The starting design is a 64-residue minibinder whose two helices lie against a tetratricopeptide repeat protein from an Armatimonadota bacterium.

Target sequence: MGAQPAREEMDARYARGVELRINGQYDEAIQILDSILEADPGHVQARHEKALALCYSGLFDESIAEFERVREEAPDFLQARNNLGLTYAMLGMNDEAKAEFQFVLARDPNNEVALKNIVYFQ

Starting binder: MSDELEERIKALFERIRELFREVRDFLRRSDDPEDRREAVRAAEELRILYQALIDAYEAILRRR

Computed backbone of the complex, before any changes:
């Protein structure tokens, strides 16, 4: 009962964080996603969205650290693996990028994102 | 001819990657909020260019 209203509040914060990131308001997105992670450090979706906001805002070191935590906690979260691979690729970390896209294709051979992005690394 | 185009596209990839690394290095050295905003705009433009280049490269390879 008490967990239901708290979960609804967290879901609303998550949706707002995603909206802020999509709109390019990266610092605001990170702040609200951090409030989720303070209450629930294992909230993998929020950590993924924070990593993406960090990446889009050019804070690549922090972004990679957060994506790698997502990978540790949810190794089969293929969207996060693709986003980590792209972040590695943007920095010229080619072996790391290729490994992430290959992992995705091993699980989902028709994954369009991984197929498109792995082509450069052949 | 297509080999020359492929080589030029790969060179553009490397150039854009250098610029991403410059954004990273710039933000490592600055806590100024205005520098932050400028870096965000640069990163956004670089992502658009990077994605366009991926799309172009994939399209060239598919025609082979």
């Amino acid at each position: 009962m008490g967990a239901q209203p708290a979960r609804e509040e967290m879901d609303a914060r998550y949706a707002r964080g995603v909206e802020l990131r999509i709109n390019g308001q990266y610092d605001e997105a990170i702040q609200i996603l951090d409030s989720i992670l303070e209450a629930d450090p294992g909230h993998v979706q929020a950590r993924h969205e924070k990593a993406l906001a960090l990446c889009y805002s050019g804070l690549f070191d922090e972004s990679i650290a957060e994506f790698e935590r997502v990978r540790e906690e949810a190794p089969d979260f293929l969207q996060a693996r693709n986003n980590l691979g792209l972040t590695y690729a943007m920095l010229g970390m080619n072996d790391e990028a290729k490994a992430e896209f290959q992992f995705v294709l091993a699980r989902d051979p028709n994954n369009e994102v991984a197929l498109k992005n792995i082509v450069y690394f052949q | 001819m297509s080999d020359e185009l492929e080589e030029r596209i790969k060179a553009l990839f490397e150039r854009i990657r250098e610029l991403f690394r410059e954004v990273r290095d710039f933000l490592r050295r600055s806590d100024d909020p205005e520098d932050r905003r400028e870096a965000v705009r640069a990163a956004e433009e670089l992502r658009i260019l990077y994605q366009a280049l991926i799309d172009a490269y994939e399209a060239i390879l598919r025609r082979r």

The binder's first helix runs from target Tyr120, past Ala89 to Gly92, to Phe60 and Asp61. Its second helix returns from target Tyr26 and Asp27, across Tyr56 and Met90, to Lys116 and Val119. All structures and effects described here come from computation, not experiment. Every mutation is in the binder.

## Step 1: positions 21 and 58

The mutations are p.Arg21Pro and p.Glu58Lys. Arg21 packs against target Leu91 and hydrogen-bonds to its backbone, while Glu58 rests on target Lys116. Swap these in and the binder is predicted to end up far weaker, with no reliable pose. Proline probably disrupts the first helix, and the new lysine may repel target Lys116.

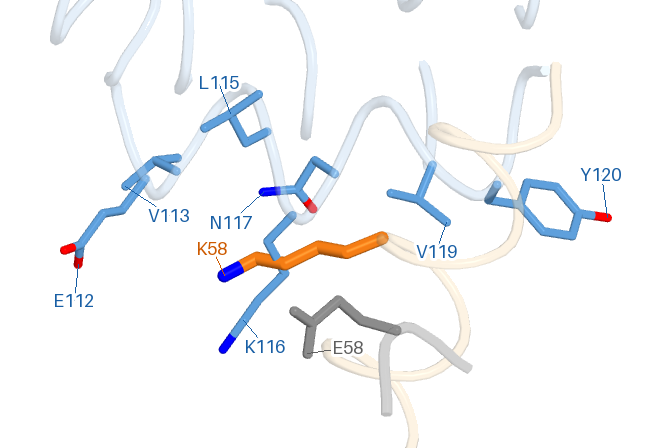
p.Glu58Lys overlaid on the earlier pose near target Lys116 and Val119, with the old side chain gray, the new one orange and target residues blue. The close-ups each come from a single predicted structure, whose polar contacts are dashed; some don't hold up in repeat predictions, and the text doesn't count them.

## Step 2: positions 17 and 36

This step pairs p.Arg17Gln with p.Arg36Glu. Arg17 hydrogen-bonds to target Asn94, Tyr120 and the Ala89 backbone. Arg36 forms a salt bridge with target Asp27 and hydrogen-bonds to Ser57. Introduced into this binder, the pair is a large predicted setback, and its placement becomes uncertain. Glutamine has less reach than arginine, and Glu36 would likely face a like charge in target Asp27.

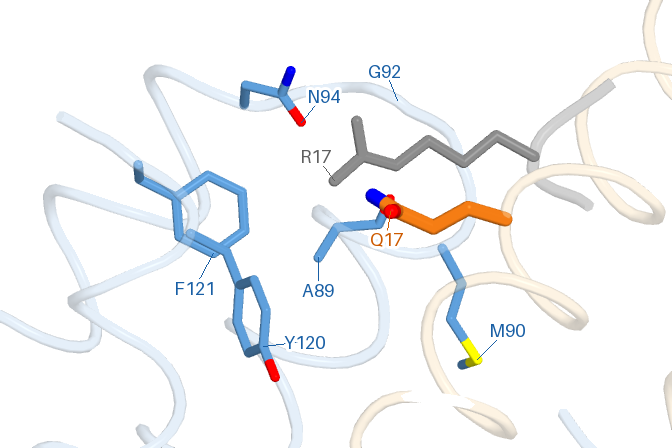
p.Arg17Gln near target Ala89, Asn94 and Tyr120.

## Step 3: positions 13, 17, 36 and 44

Here p.Phe13Leu, p.Arg17Glu, p.Arg36Met and p.Glu44Ala come together. Phe13 and Arg17 contact target Tyr120, Arg36 pairs with target Asp27, and Glu44 hydrogen-bonds to target Tyr26. The variant's modelled binding falls far short of the running best. No dependable pose emerges, perhaps because polar anchors disappear at both ends of the site.

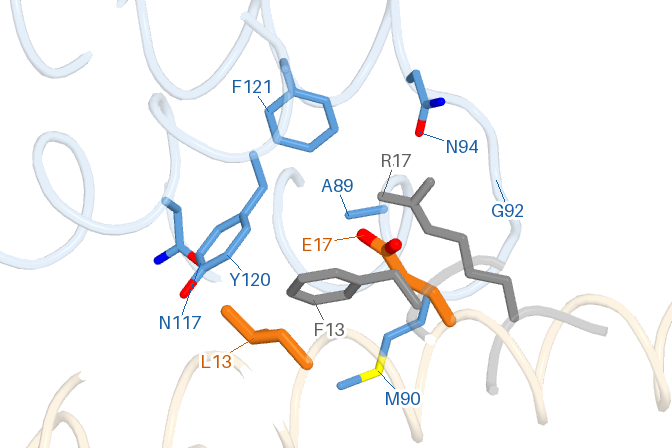
p.Arg17Glu and p.Phe13Leu near target Ala89, Asn94 and Tyr120.

## Step 4: positions 17, 20, 50 and 54

The mutations are p.Arg17Met, p.Phe20Tyr, p.Tyr50Arg and p.Ile54Val. Arg17 and Tyr50 hydrogen-bond to the target's Ala89 backbone, Phe20 and Tyr50 flank its Met90, and Ile54 meets its Lys116. With these swaps, the binder is expected to be much weaker, and it cannot be placed with confidence. A charge at position 50, beside greasy target Leu86 and Met90, is one plausible cause.

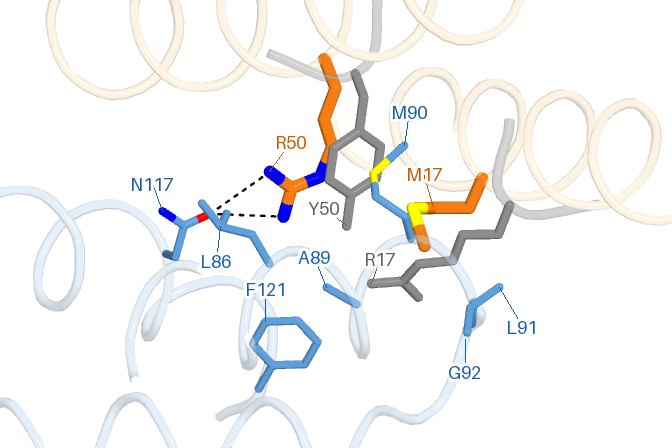
p.Arg17Met and p.Tyr50Arg near target Leu86, Ala89 and Met90.

## Step 5: positions 17 and 50

This step combines p.Arg17Phe and p.Tyr50Phe, replacing both residues that hydrogen-bond to the target's Ala89 backbone. The pair is a predicted improvement for binding and becomes the running best. Phe17 nestles among target Ala89, Met90, Leu91, Gly92, Tyr120 and Phe121, while Phe50 lies against Ala89 and Met90. Covering this largely nonpolar patch seems worth more than the lost hydrogen bonds, though neither mutation is tested alone.

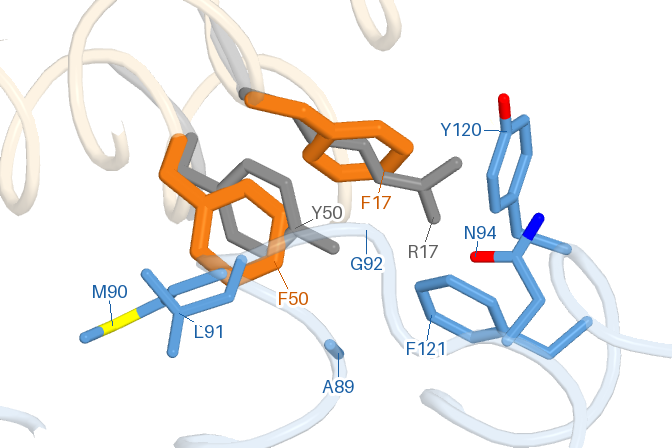
p.Arg17Phe and p.Tyr50Phe near target Ala89, Met90, Tyr120 and Phe121.

## Step 6: positions 43 and 58

Next come p.Ala43Ser and p.Glu58Val. Ala43 only grazes target Tyr56, Ser57 and Gly58, and Glu58 leans on target Lys116. The variant's computed binding outperforms the running best, and both mutations carry forward. Ser43 stays marginal, Val58 meets target Val119, and Phe17 loses touch with target Met90. The new valine-to-valine contact is the likelier source of the gain.

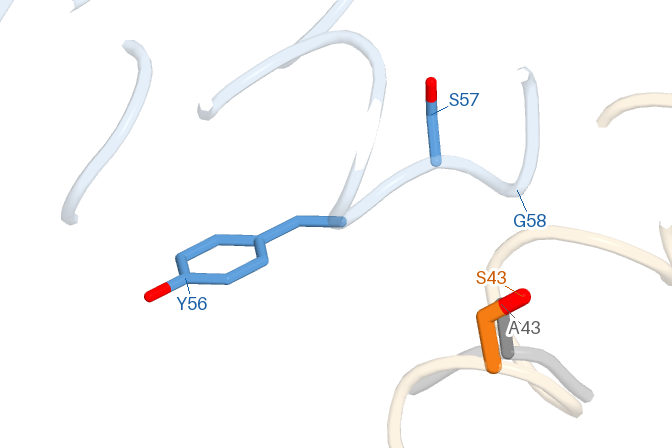
p.Ala43Ser beside target Tyr56, Ser57 and Gly58.

## Step 7: positions 47 and 50

The mutations are p.Arg47Glu and p.Phe50Tyr. Arg47 hydrogen-bonds to target Tyr26 and the Tyr56 backbone, and Phe50 covers target Ala89 and Met90. Swap them in and the binder ends up far weaker in the prediction. Glu47 still touches target Tyr56 but makes neither hydrogen bond, while Tyr50 meets target Leu86 and Met90. Glutamate cannot donate to a backbone carbonyl as arginine can, which may explain part of the drop.

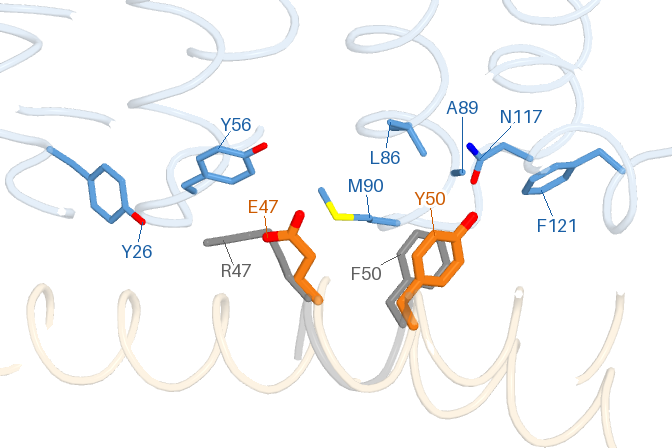
p.Phe50Tyr and p.Arg47Glu near target Tyr26, Tyr56 and Met90.

## Step 8: positions 13, 27, 43 and 45

This step introduces p.Phe13Leu, p.Leu27Arg, p.Ser43Val and p.Glu45Lys. Phe13 touches target Tyr120, Leu27 lies on the target's Gly58–Leu59 loop, Ser43 skims target Tyr56, and Glu45 has no steady partner. The set improves predicted binding and becomes the running best.

Leu13 keeps the contact with target Tyr120. Arg27 still covers the loop and adds a hydrogen bond to the target's Ser57 backbone. Val43 now packs against target Tyr56, while Lys45 remains unengaged. Elsewhere, Ile54 gains target Tyr120 and Phe121, although a few other contacts fade. The added hydrogen bond and fuller packing may both contribute.

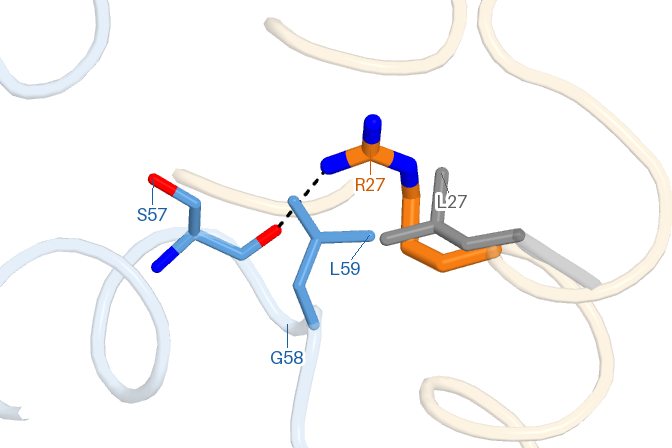
p.Leu27Arg beside target Ser57, Gly58 and Leu59.

## Step 9: positions 21 and 50

Here p.Arg21Gly accompanies p.Phe50Tyr. Arg21 grips target Leu91, and Phe50 now sits against target Leu86, Met90 and Phe121. The variant's expected binding underperforms the running best. Gly21 hardly reaches target Leu91, and Tyr50 trades its packing for a hydrogen bond to target Asn117. Both lose nonpolar contact, and glycine may also loosen the helix.

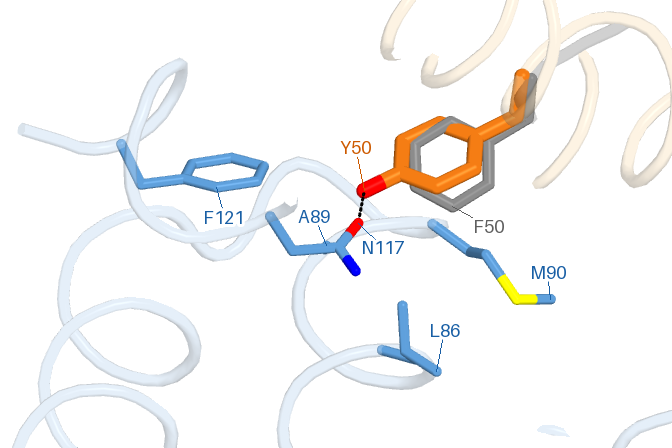
p.Phe50Tyr near target Leu86, Met90, Asn117 and Phe121.

## Step 10: positions 20 and 54

The mutations are p.Phe20Leu and p.Ile54Phe. Phe20 spans target Phe60 and Met90, and Ile54 fits against target Lys116, Tyr120 and Phe121. These swaps leave a much weaker binder in the model. Leu20 keeps the same partners, but Phe54 shifts to target Asn117 and Tyr120, and Phe17 loses target Ala89, Tyr120 and Phe121. The bulkier residue at 54 may pry the hydrophobic cluster apart.

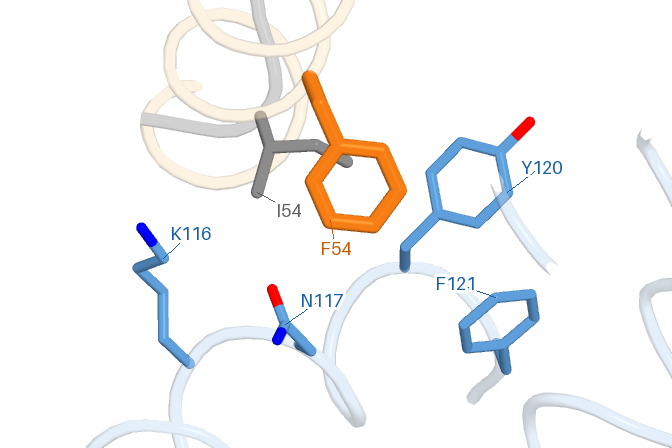
p.Ile54Phe near target Lys116, Asn117, Tyr120 and Phe121.

## Step 11: positions 32 and 51

This step pairs p.Asp32Ser with p.Gln51Glu. Asp32 sits in the binder's loop without a steady target contact, and Gln51 hydrogen-bonds to target Lys116. The pair is predicted to be roughly neutral for binding and is not kept. Neither new residue holds a lasting contact, so no salt bridge replaces the hydrogen bond, which appears dispensable.

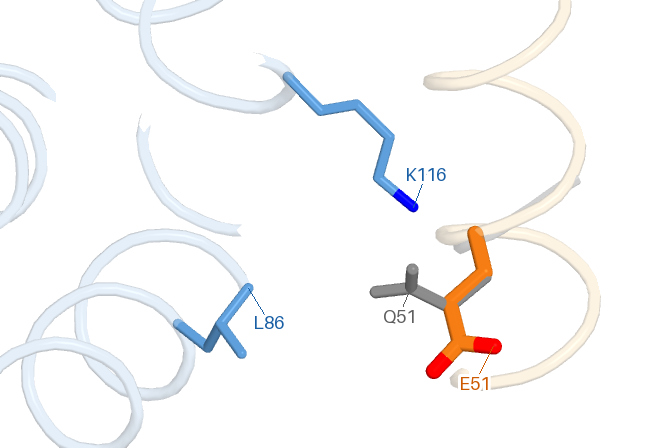
p.Gln51Glu near target Leu86 and Lys116.

## Step 12: positions 17 and 27

Next are p.Phe17Glu and p.Arg27Lys. Phe17 fills the patch between target Ala89 and Phe121, and Arg27 hydrogen-bonds to the target's Ser57 backbone. Predicted binding lags far behind the running best, with no trustworthy pose. Burying a carboxylate in that nonpolar patch probably costs more than exchanging one positive side chain for another.

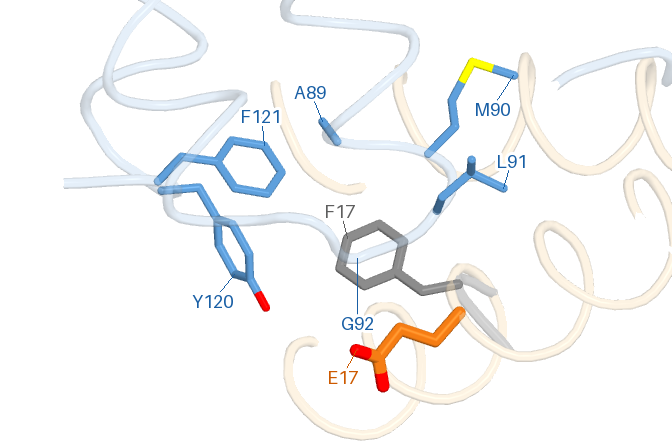
p.Phe17Glu overlaid on the earlier pose near target Ala89, Met90, Tyr120 and Phe121.

## Step 13: positions 43, 50, 57 and 62

The mutations are p.Val43Glu, p.Phe50Val, p.Tyr57Phe and p.Arg62Ile. Val43 touches target Tyr56, and Phe50 covers target Leu86, Met90 and Phe121. Tyr57 lies on target Val119 and Tyr120, and Arg62 brushes target Leu115. Swap all four and the binder is computed to be far weaker, with its position unresolved. Valine may leave a cavity at 50, and glutamate brings charge to a packing site at 43.

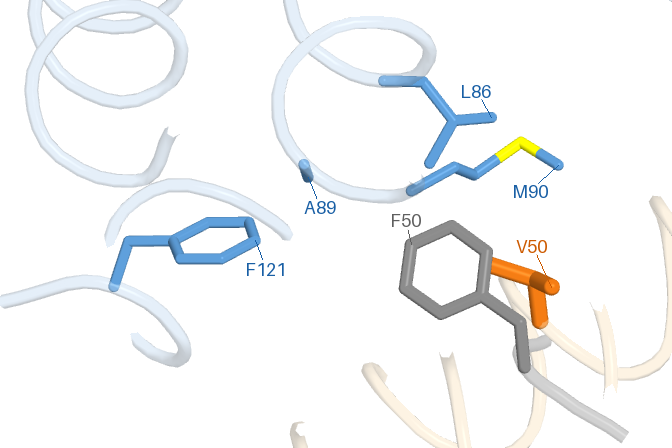
p.Phe50Val near target Leu86, Met90 and Phe121.

## Step 14: positions 54 and 62

Here p.Ile54Met joins p.Arg62Gln. Ile54 contacts target Lys116, Tyr120 and Phe121, while Arg62 scarcely meets target Leu115. Together they are a setback for predicted binding. Met54 retains only target Tyr120, Gln62 has no steady partner, and both Phe17 and Phe50 lose target Phe121. Isoleucine's compact, branched shape seems to support the surrounding packing better than flexible methionine.

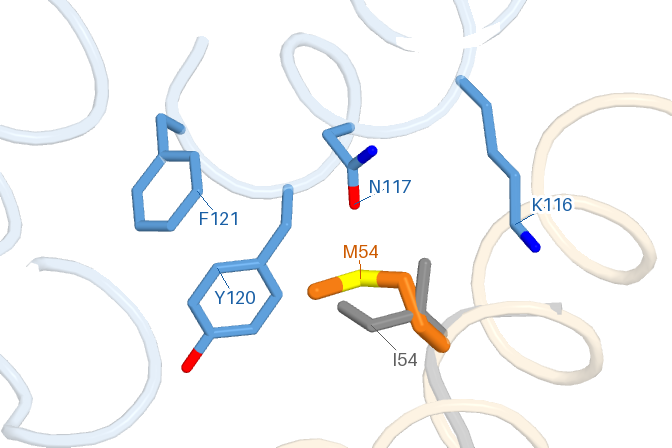
p.Ile54Met near target Lys116, Tyr120 and Phe121.

## Step 15: positions 21, 27, 28 and 51

This step makes p.Arg21His, p.Arg27Leu, p.Arg28Lys and p.Gln51Met. The old residues bond, respectively, to target Leu91, Ser57, Asp61 and Lys116. The variant's modelled binding underperforms the running best. His21 and Lys28 preserve their predecessors' contacts, but Leu27 and Met51 give up their hydrogen bonds, and Phe17 slips off target Ala89 and Tyr120. Since the bond at 51 seemed expendable in step 11, the losses at 27 and 17 are likelier causes.

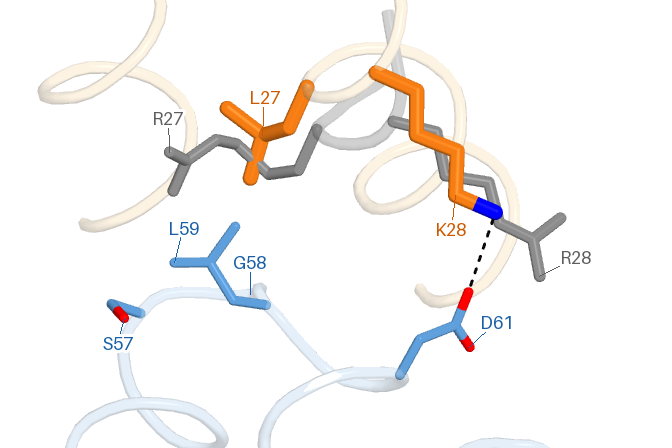
p.Arg27Leu and p.Arg28Lys near target Ser57, Leu59 and Asp61.

## Step 16: positions 28 and 47

The mutations are p.Arg28Leu and p.Arg47Met. Arg28 forms a salt bridge with target Asp61, and Arg47 lies along target Tyr56. With both swapped, the binder is expected to end up weaker. Leu28 only grazes target Leu59, Met47 moves to target Met90, and Arg36 also loses its bridge to target Asp27. The new nonpolar contacts apparently do not make up for the missing charge pairs.

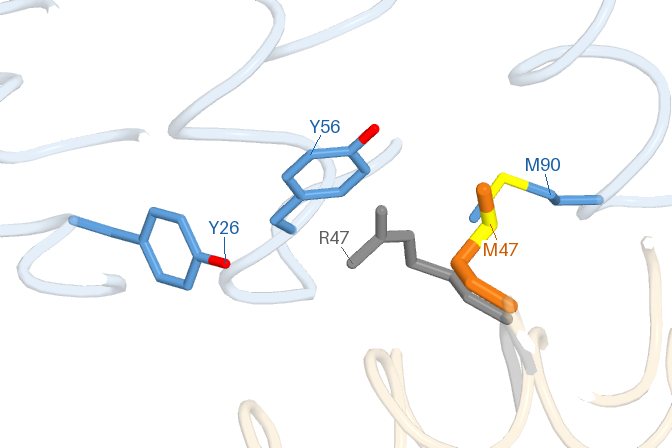
p.Arg47Met near target Tyr26, Tyr56 and Met90.

## Step 17: positions 17 and 54

This step combines p.Phe17Lys and p.Ile54Tyr, whose old residues both press on target Tyr120 and Phe121. The pair is a major setback for computed binding. Lys17 hydrogen-bonds to target Asn94 and Tyr120, and Tyr54 to target Asn117. Neither touches target Phe121, and Phe50 loses it too. As step 5 suggested, hydrogen bonds here seem a poor substitute for close hydrophobic packing.

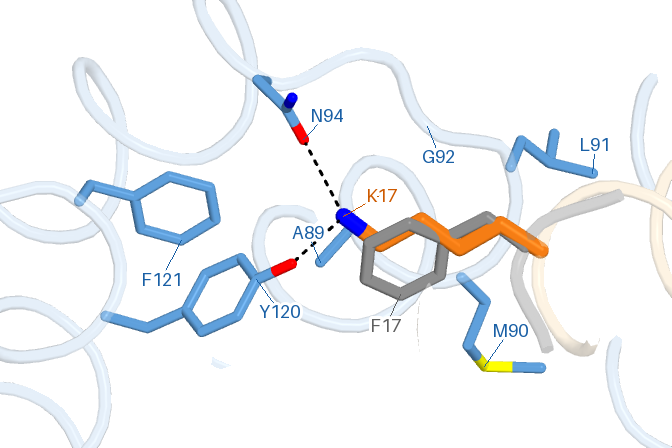
p.Phe17Lys near target Met90, Asn94, Tyr120 and Phe121.

## Step 18: positions 10 and 28

The mutations are p.Lys10Arg and p.Arg28Lys. Lys10 just reaches target Tyr120, and Arg28 pairs with target Asp61. The variant's predicted binding parallels the running best, which stays in place. Arg10 settles against target Tyr120 without evident benefit, and Lys28 keeps the salt bridge, suggesting that either positive side chain serves at 28.

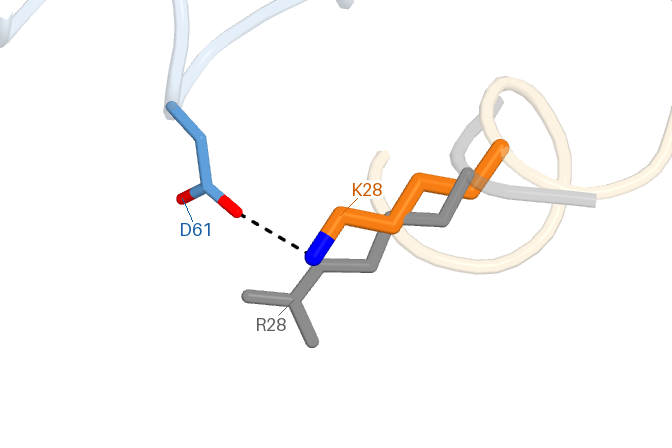
p.Arg28Lys beside target Asp61.

## The final design and what the target favors

The overall best is the step 8 design, with a confident modelled interface and far better predicted binding than the start. It carries p.Phe13Leu, p.Arg17Phe, p.Leu27Arg, p.Ala43Val, p.Glu45Lys, p.Tyr50Phe and p.Glu58Val.

Final binder: MSDELEERIKALLERIFELFREVRDFRRRSDDPEDRREAVRAVEKLRILFQALIDAYVAILRRR

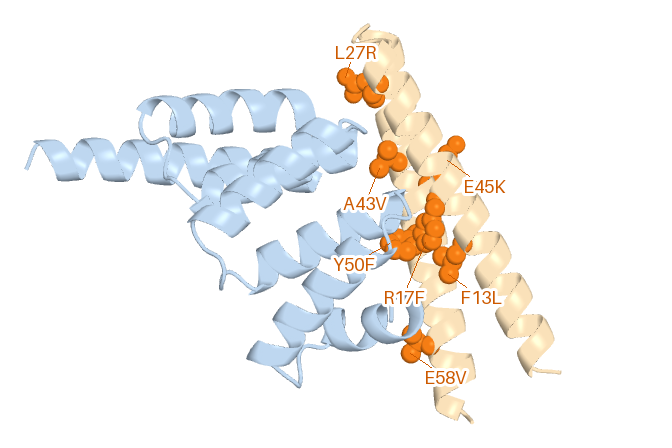
The final complex, with the target pale blue, the binder pale orange and side chains that differ from the start as orange spheres.

Because mutations always came in groups, each position's preference is an inference. The predictions favor a snug hydrophobic center: binder Phe17, Phe50 and Ile54 around target Met90, Tyr120 and Phe121, with Phe20 reaching across to target Phe60. Valines at binder positions 43 and 58 extend that packing to target Tyr56 and Val119.

Around this center, the predictions favor long, positive side chains on the binder: Arg21 at target Leu91, Arg27 at the Ser57 backbone, arginine or lysine at 28 for Asp61, Arg36 for Asp27, and Arg47 along Tyr56. Binder positions 10, 32 and 51 look more forgiving.

The predictions disfavor acidic residues at binder positions 17, 36 and 47, trading the central phenylalanines for charged or smaller residues, aromatic bulk or flexible methionine at 54, and proline or glycine at helical position 21.